Our target was the sulfur reduction protein DsrE, from an endosymbiont of Galathealinum brachiosum: MVLGLLLITNGYKEDVIGLIKAGLNKGHTVNVFMMDEGVFYCQDKDIVALNDSDKISMSLCDRSCHLRGITAEMIPQSITEGSQLQNAMMHNAADRIINI

We started from a minibinder of 93 residues: MRERRAEEAIEAAKEFIREFADFDEEIAEILIRLFEKRVREGNVPFEFQDRDGDYFRIYIYNEDGRKYLRDHDRYYRYRSKDKIILIITRRRR

Structure prediction before any mutation:
């Protein structure tokens, strides 16, 4: 199945890691989109390291980063810089979406 | 008795989460622990959506939370004497 994670709040690092690992361990595809306060997860190397196969993708909202002082140079190259278009694409592809 | 009503509302929300995440027991358990954490913090909502556009939104509010009730007619509402209002909404199809 395709699982979408929409990360809109900061402060739930271990829960986010747990959800990604659980989904990947069961053979699900995991798509992650970060926006609002959730963009700060792009600075967490433990989370970013999970983006290591073709079964997972990570993207974020450029505007959310701009508003919070996160420059393009601060964003890992493995994370796709995007917009609400990428969020809409995740919603269309996902069988289940979890917002946290 | 008051604690019992709050527990019933929380348990109903957990049943909702288990139904949503029936595809993966480990994910269901993580979501339940996260829900319990957010209940303690008073810091909801968070949402779930399936492919067909049905989604579930869980709110925990003080007394002011009652104002969201009327806009969703496929939902569960629980009220406790600890001023916890649990609202579970489902998008109409």
């Amino acid at each position: 199945m395709v699982l979408g994670l929409l990360l809109i709040t900061n402060g739930y690092k271990e829960d986010v890691i747990g959800l990604i690992k659980a989904g990947l361990n069961k053979g699900h595809t995991v798509n992650v989109f970060m926006m609002d306060e959730g963009v700060f997860y792009c600075q967490d190397k433990d989370i970013v390291a999970l983006n290591d196969s073709d079964k997972i993708s990570m993207s974020l909202c450029d505007r959310s980063c701009h508003l919070r002082g996160i420059t393009a140079e601060m964003i890992p190259q493995s994370i796709t810089e995007g917009s609400q278009l990428q969020n809409a694409m995740m919603h269309n592809a996902a069988d289940r979406i979890i917002n946290i | 008795m008051r604690e019992r009503r709050a527990e019933e509302a929380i348990e109903a929300a957990k049943e909702f989460i288990r139904e949503f995440a029936d595809f993966d027991e480990e994910i269901a358990e993580i979501l339940i622990r996260l829900f319990e954490k957010r209940v303690r913090e008073g810091n909801v909502p968070f949402e779930f959506q399936d492919r067909d556009g049905d989604y579930f939104r869980i709110y925990i509010y003080n007394e002011d939370g009652r104002k969201y009730l009327r806009d969703h007619d496929r939902y569960y509402r629980y009220r406790s004497k600890d001023k916890i209002i649990l609202i579970i909404t489902r998008r109409r199809r």

The site combined a helical face of the target, around Leu19 and Ala22, with nearby Tyr12 and the strand from Arg96 to Ile100. The binder laid its second helix against that face and paired its first strand with the target's. Every structure and binding effect you'll meet here was computed rather than measured. A script chose the mutations, always in the binder and always on the running best.

The first variant carried F23L, L31Y and F48Y, which likely disfavored complex formation, according to the prediction. Phe23 had rested against the target's Met1 and Arg96, but the smaller leucine reached only Arg96. Tyr31 kept the target's Ile98 and lost Leu19, while position 48 stayed marginal. Poorer hydrophobic packing was a plausible cause.

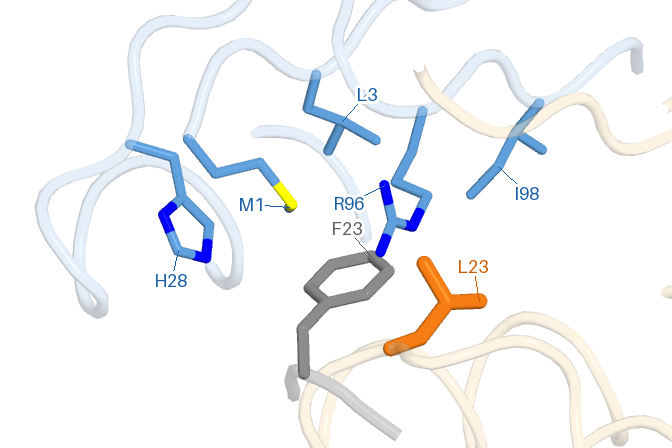
Here is F23L, old side chain gray and new orange, with target residues including Met1 and Arg96 in blue. These views use one predicted model apiece and draw its polar contacts as dashes; the text counts only contacts that most of the models share.

For F20Y with E41Q, the predicted affinity marked a decline from the running best. Tyr20 still leaned on the target's Arg96 and added hydrogen bonds to that residue and the Ile97 backbone. Gln41 kept the glutamate's hydrogen bond to the target's Tyr12, so the contacts did not explain the decline.

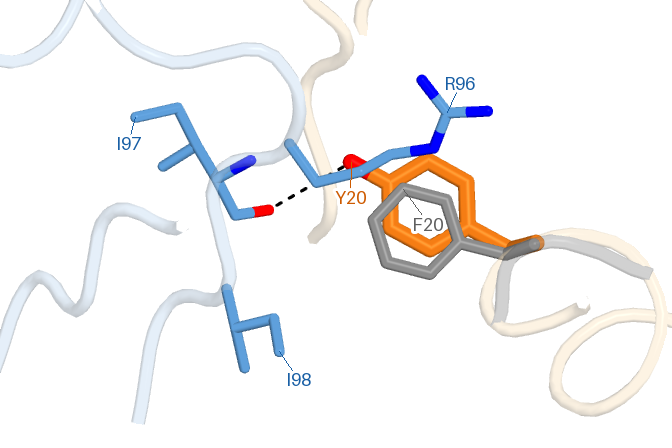
F20Y is shown beside the target's Arg96, Ile97 and Ile98.

Through F23D, F46Q and Q49L the binder was modified next, and its computed affinity fell. Asp23 traded packing on the target's Met1 and Arg96 for a backbone hydrogen bond to Lys26. The binder shifted, position 46 lost a faint contact, and position 49 no longer paired with the target's Ile97. A small, charged side chain may have been a poor substitute for the ring at 23.

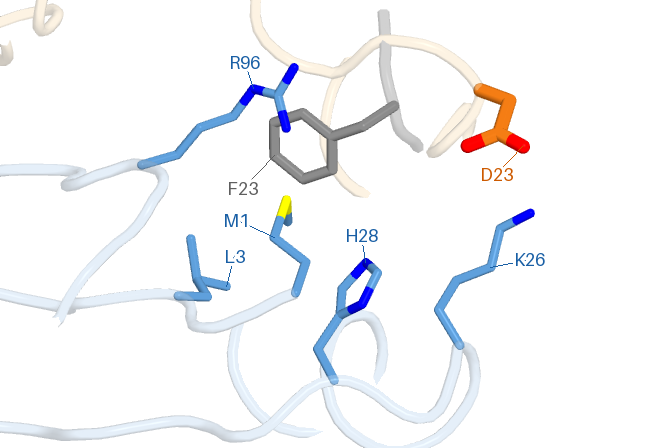
F23D appears with the target's Met1, Lys26, His28 and Arg96.

The predicted consequence of D24E and R51F was weakened binding. In a different pose, Glu24 hydrogen-bonded to the target's His28, replacing a salt bridge to Lys26. Arg51 had held the target's Ala93 and Asp95, whereas phenylalanine, which cannot form a salt bridge, found no lasting partner.

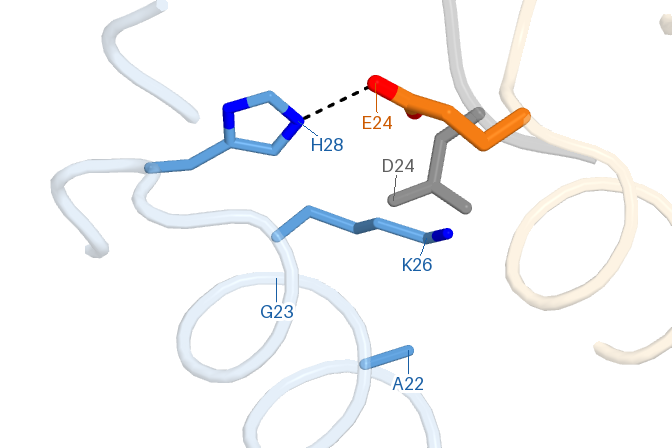
This is D24E, with the target's Lys26 and His28.

Relative to the running best, F23Y with L34F seemed to disfavor complex formation in the model. Leu34 had fitted among the target's Tyr12, Asp15 and Ile100, and Phe23 against Met1 and Arg96. Both replacements were bulkier, but the binder could not be placed reliably, so crowding remained a guess.

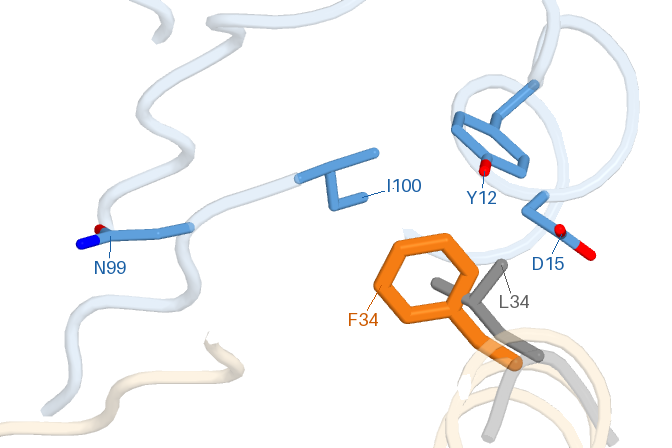
L34F is drawn among the target's Tyr12, Asp15 and Ile100.

Then came R4L, F23E and R38M, which were predicted to disfavor complex formation. Arg4 had no stable contact, but Arg38 had hydrogen-bonded to the target's Thr9 and Tyr12, and Phe23 had covered Met1 and Arg96. Losing either set of interactions might have mattered, although the new arrangement was too uncertain to read.

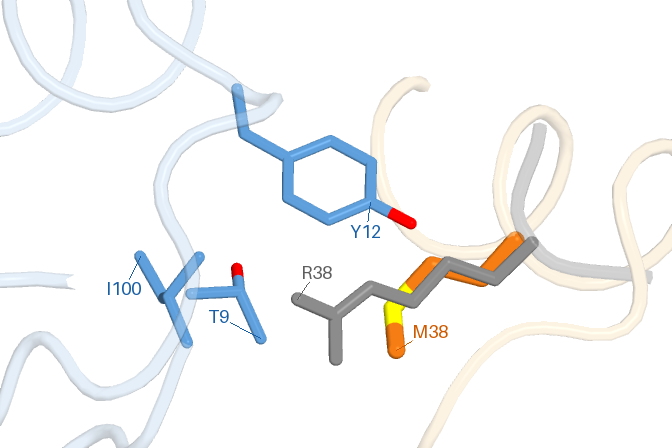
R38M appears beside the target's Thr9, Tyr12 and Ile100.

With F23M, R38L and R51Y, computed affinity showed no real departure from the running best. Met23 only grazed the target's Lys26, Leu38 touched its Tyr12 without arginine's hydrogen bonds, and Tyr51 let go of its Ala93 and Asp95. The binder sat differently, and the contacts did not reveal why these losses were tolerated. We kept the starting design.

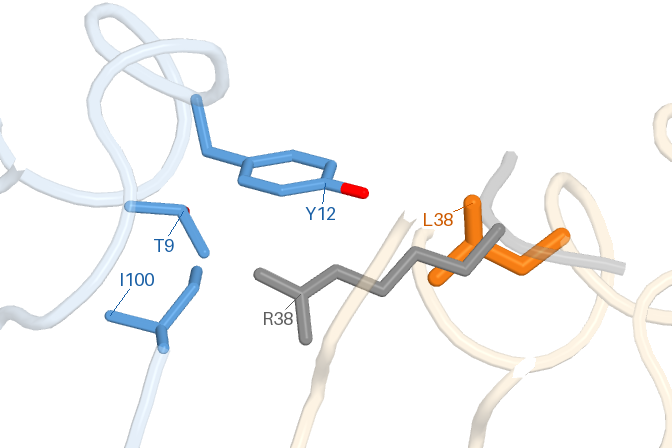
Here is R38L, with the target's Thr9, Tyr12 and Ile100.

The next variant changed the binder through F23L, L31I and K37Q, and its modelled affinity dropped. Phe23 was again replaced, along with Leu31, which had met the target's Leu19 and Ile98, and Lys37, which had lain against its Tyr12. No trustworthy pose emerged. Isoleucine branches close to the backbone and may have suited the helix less well, but nothing isolated that effect.

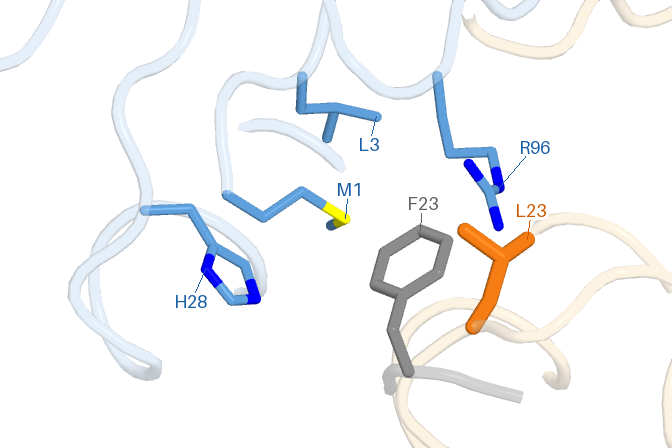
F23L is shown with the target's Met1, Leu3, His28 and Arg96.

The expected result of F23Y and E25Q was weaker binding. Again the placement was uncertain. Glu25 had merely brushed the target's Lys26, so the added hydroxyl at 23, near the target's nonpolar Met1, was one suspect. The lost negative charge at 25 was another.

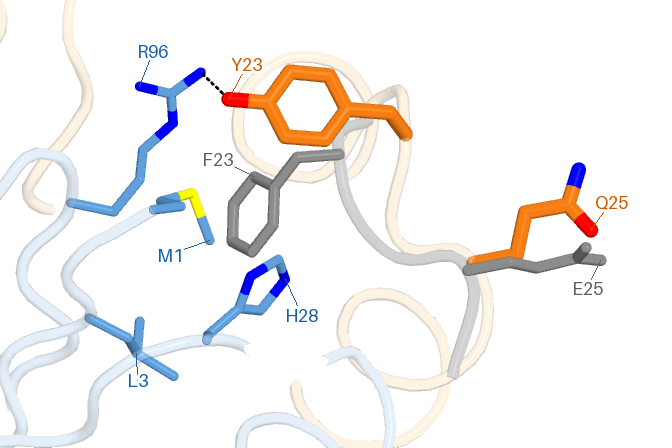
F23Y and E25Q appear with the target's Met1, Leu3, His28 and Arg96.

Compared with the running best, F46A, E47R and F48Y seemed to leave predicted complex formation about the same. Glu47 had paired with the target's Asn99, and both phenylalanines had lightly touched that strand. After a shift in pose, none of the three positions held a steady contact, which left the outcome unexplained. These mutations were not retained.

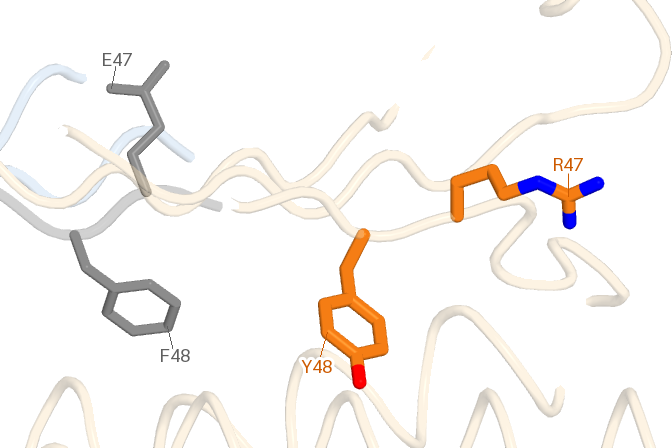
E47R and F48Y are shown with the old binder laid onto the new pose, and no target residue near enough to draw.

D24R, L34M and F48W were predicted to disfavor complex formation strongly. Asp24 had formed a salt bridge with the target's Lys26, so arginine may have set like charges together. Leu34's packing by the target's Tyr12 and Ile100 was also at stake, and tryptophan added bulk to the binder's strand. Without a dependable pose, these explanations stayed tentative.

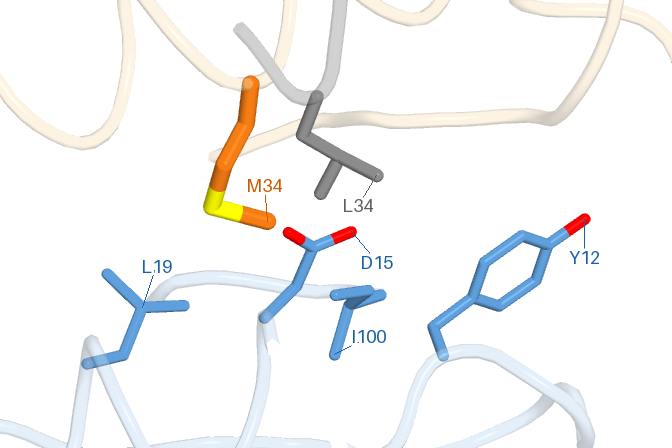
L34M is drawn with the target's Tyr12, Asp15, Leu19 and Ile100.

For F20L, L31A and E41K, modelled affinity declined from the running best. Leu20 lost the target's Arg96, Ala31 scarcely reached its Leu19 and Ile98, and Lys41 touched its Tyr12 without the former hydrogen bond. The binder's Arg51 also lost its salt bridge. New contacts with the target's His91 and Ile98 apparently did not compensate.

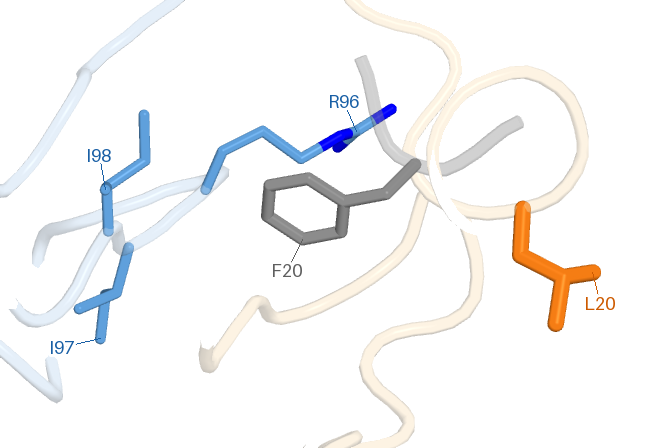
This is F20L, beside the target's Arg96, Ile97 and Ile98.

The binder was then modified through D24L, P45Y and R51K, and its predicted affinity rose. Leu24 replaced the salt bridge with packing against the target's Ala22 and Lys26. Remember that lysine has a long hydrocarbon stem, which can suit a nonpolar neighbor. Neither Tyr45 nor Lys51 made a stable contact. As the pose shifted, the binder's Phe20 reached the target's Ile97, while binder Glu47 lost its hydrogen bonds to target Asn99. Added packing may have outweighed the polar losses, and all three mutations went forward.

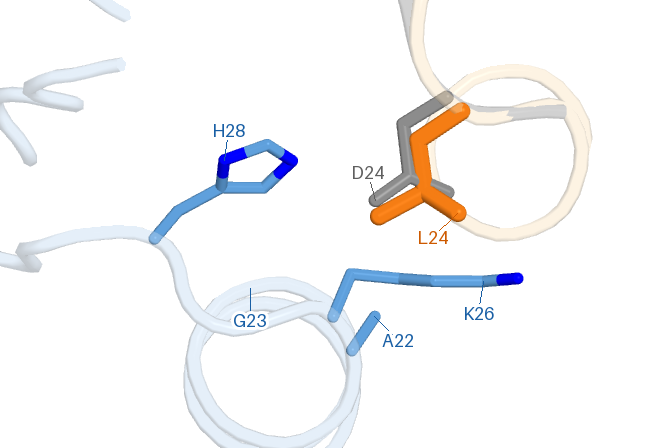
D24L appears with the target's Ala22, Gly23, Lys26 and His28.

On that new running best, the computed consequence of A21F, R38M and F46M was strengthened binding. Two previously idle positions joined the interface: Phe21 lay against the target's Arg96 and Ile98, and Met46 against its Ile100. Met38 gave up hydrogen bonds but stayed on the target's Tyr12. With another shift, binder Tyr45 met target Ile8, and binder Glu47 regained backbone pairing with target Asn99. Covering the target strand's nonpolar side chains probably helped, and this variant became the running best.

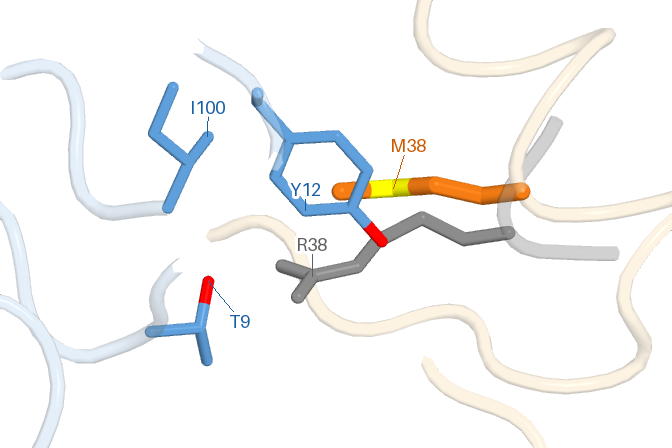
R38M is shown with the target's Thr9, Tyr12 and Ile100.

Relative to that design, I27L with E47H seemed to favor complex formation in the prediction. Position 27 kept the target's Leu19 and exchanged Ala22 for Ile98, so leucine now spanned the target's helix and strand. His47 lost a hydrogen bond to the target's Asn99 but preserved the backbone pairing, and the binder's Phe23 gained the target's Leu3 and His28. A closer overall fit was a reasonable inference, and both mutations were kept.

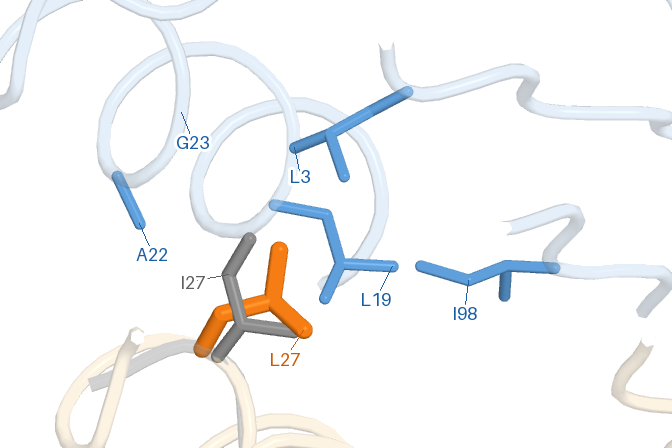
Here is I27L, among the target's Leu3, Leu19, Ala22 and Ile98.

I30W, M38I and Q49W likely disfavored complex formation, and by a large computed margin. Trp30 kept the target's Gly18 but left Leu19 for Asp15, Ile38 hardly reached its Tyr12, and Trp49 lost the backbone bond to its Ile97. The binder adopted a different pose, perhaps because the two large rings could not fit the previous one. These mutations were dropped.

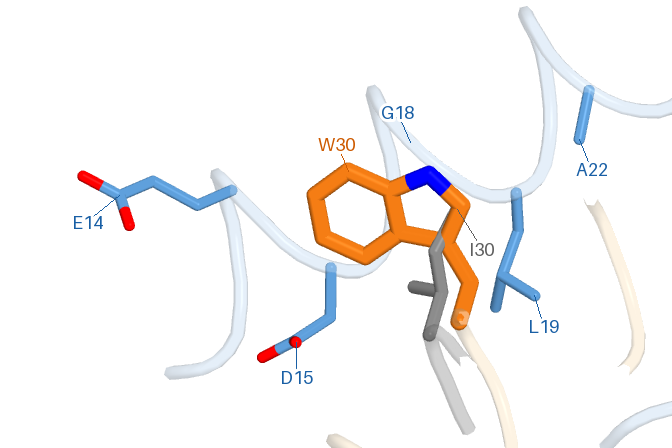
I30W is drawn with the target's Asp15, Gly18 and Leu19.

The best design overall therefore carried A21F, D24L, I27L, R38M, P45Y, F46M, E47H and R51K. It was predicted to bind far better than the start, with a confidently modelled interface, and this was its sequence: MRERRAEEAIEAAKEFIREFFDFLEELAEILIRLFEKMVREGNVYMHFQDKDGDYFRIYIYNEDGRKYLRDHDRYYRYRSKDKIILIITRRRR

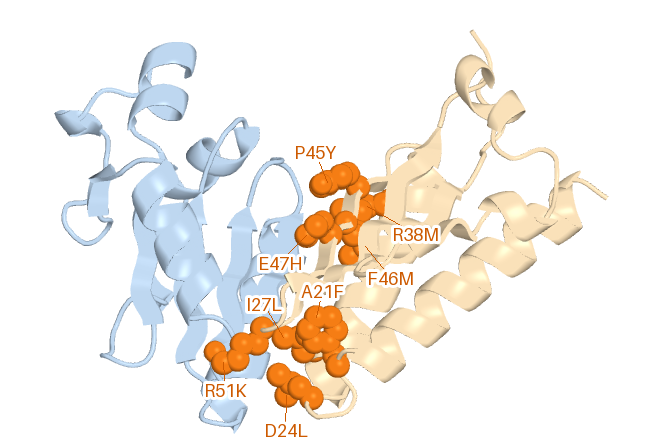
The whole final complex shows the target in pale blue, the binder in pale orange, and side chains changed from the start as orange spheres.

So what did this target want? The predictions favored broad nonpolar coverage. Binder phenylalanines at 20, 21 and 23 gathered around the target's Arg96, with Leu24 against its Ala22, Lys26 and His28. Aliphatic side chains at binder positions 27, 30 and 31 covered the target's Leu19, with 27 and 31 also reaching Ile98. Binder Leu34, Met38 and Met46 together covered the target's Tyr12 and Ile100.

The predictions also favored a design whose backbone at 47, 49 and 51 paired with the target's Asn99, Ile97 and Asp95, with binder lysines at 37 and 51 forming salt bridges to the target's Asp15 and Asp95. They generally disfavored variants that replaced the binder's Phe20, Phe23, Leu31 or Leu34, and especially those that included arginine at 24 or tryptophans at 30, 48 or 49. Because the mutations always came in groups, these were predicted preferences for combinations, and no single substitution earned the credit or the blame.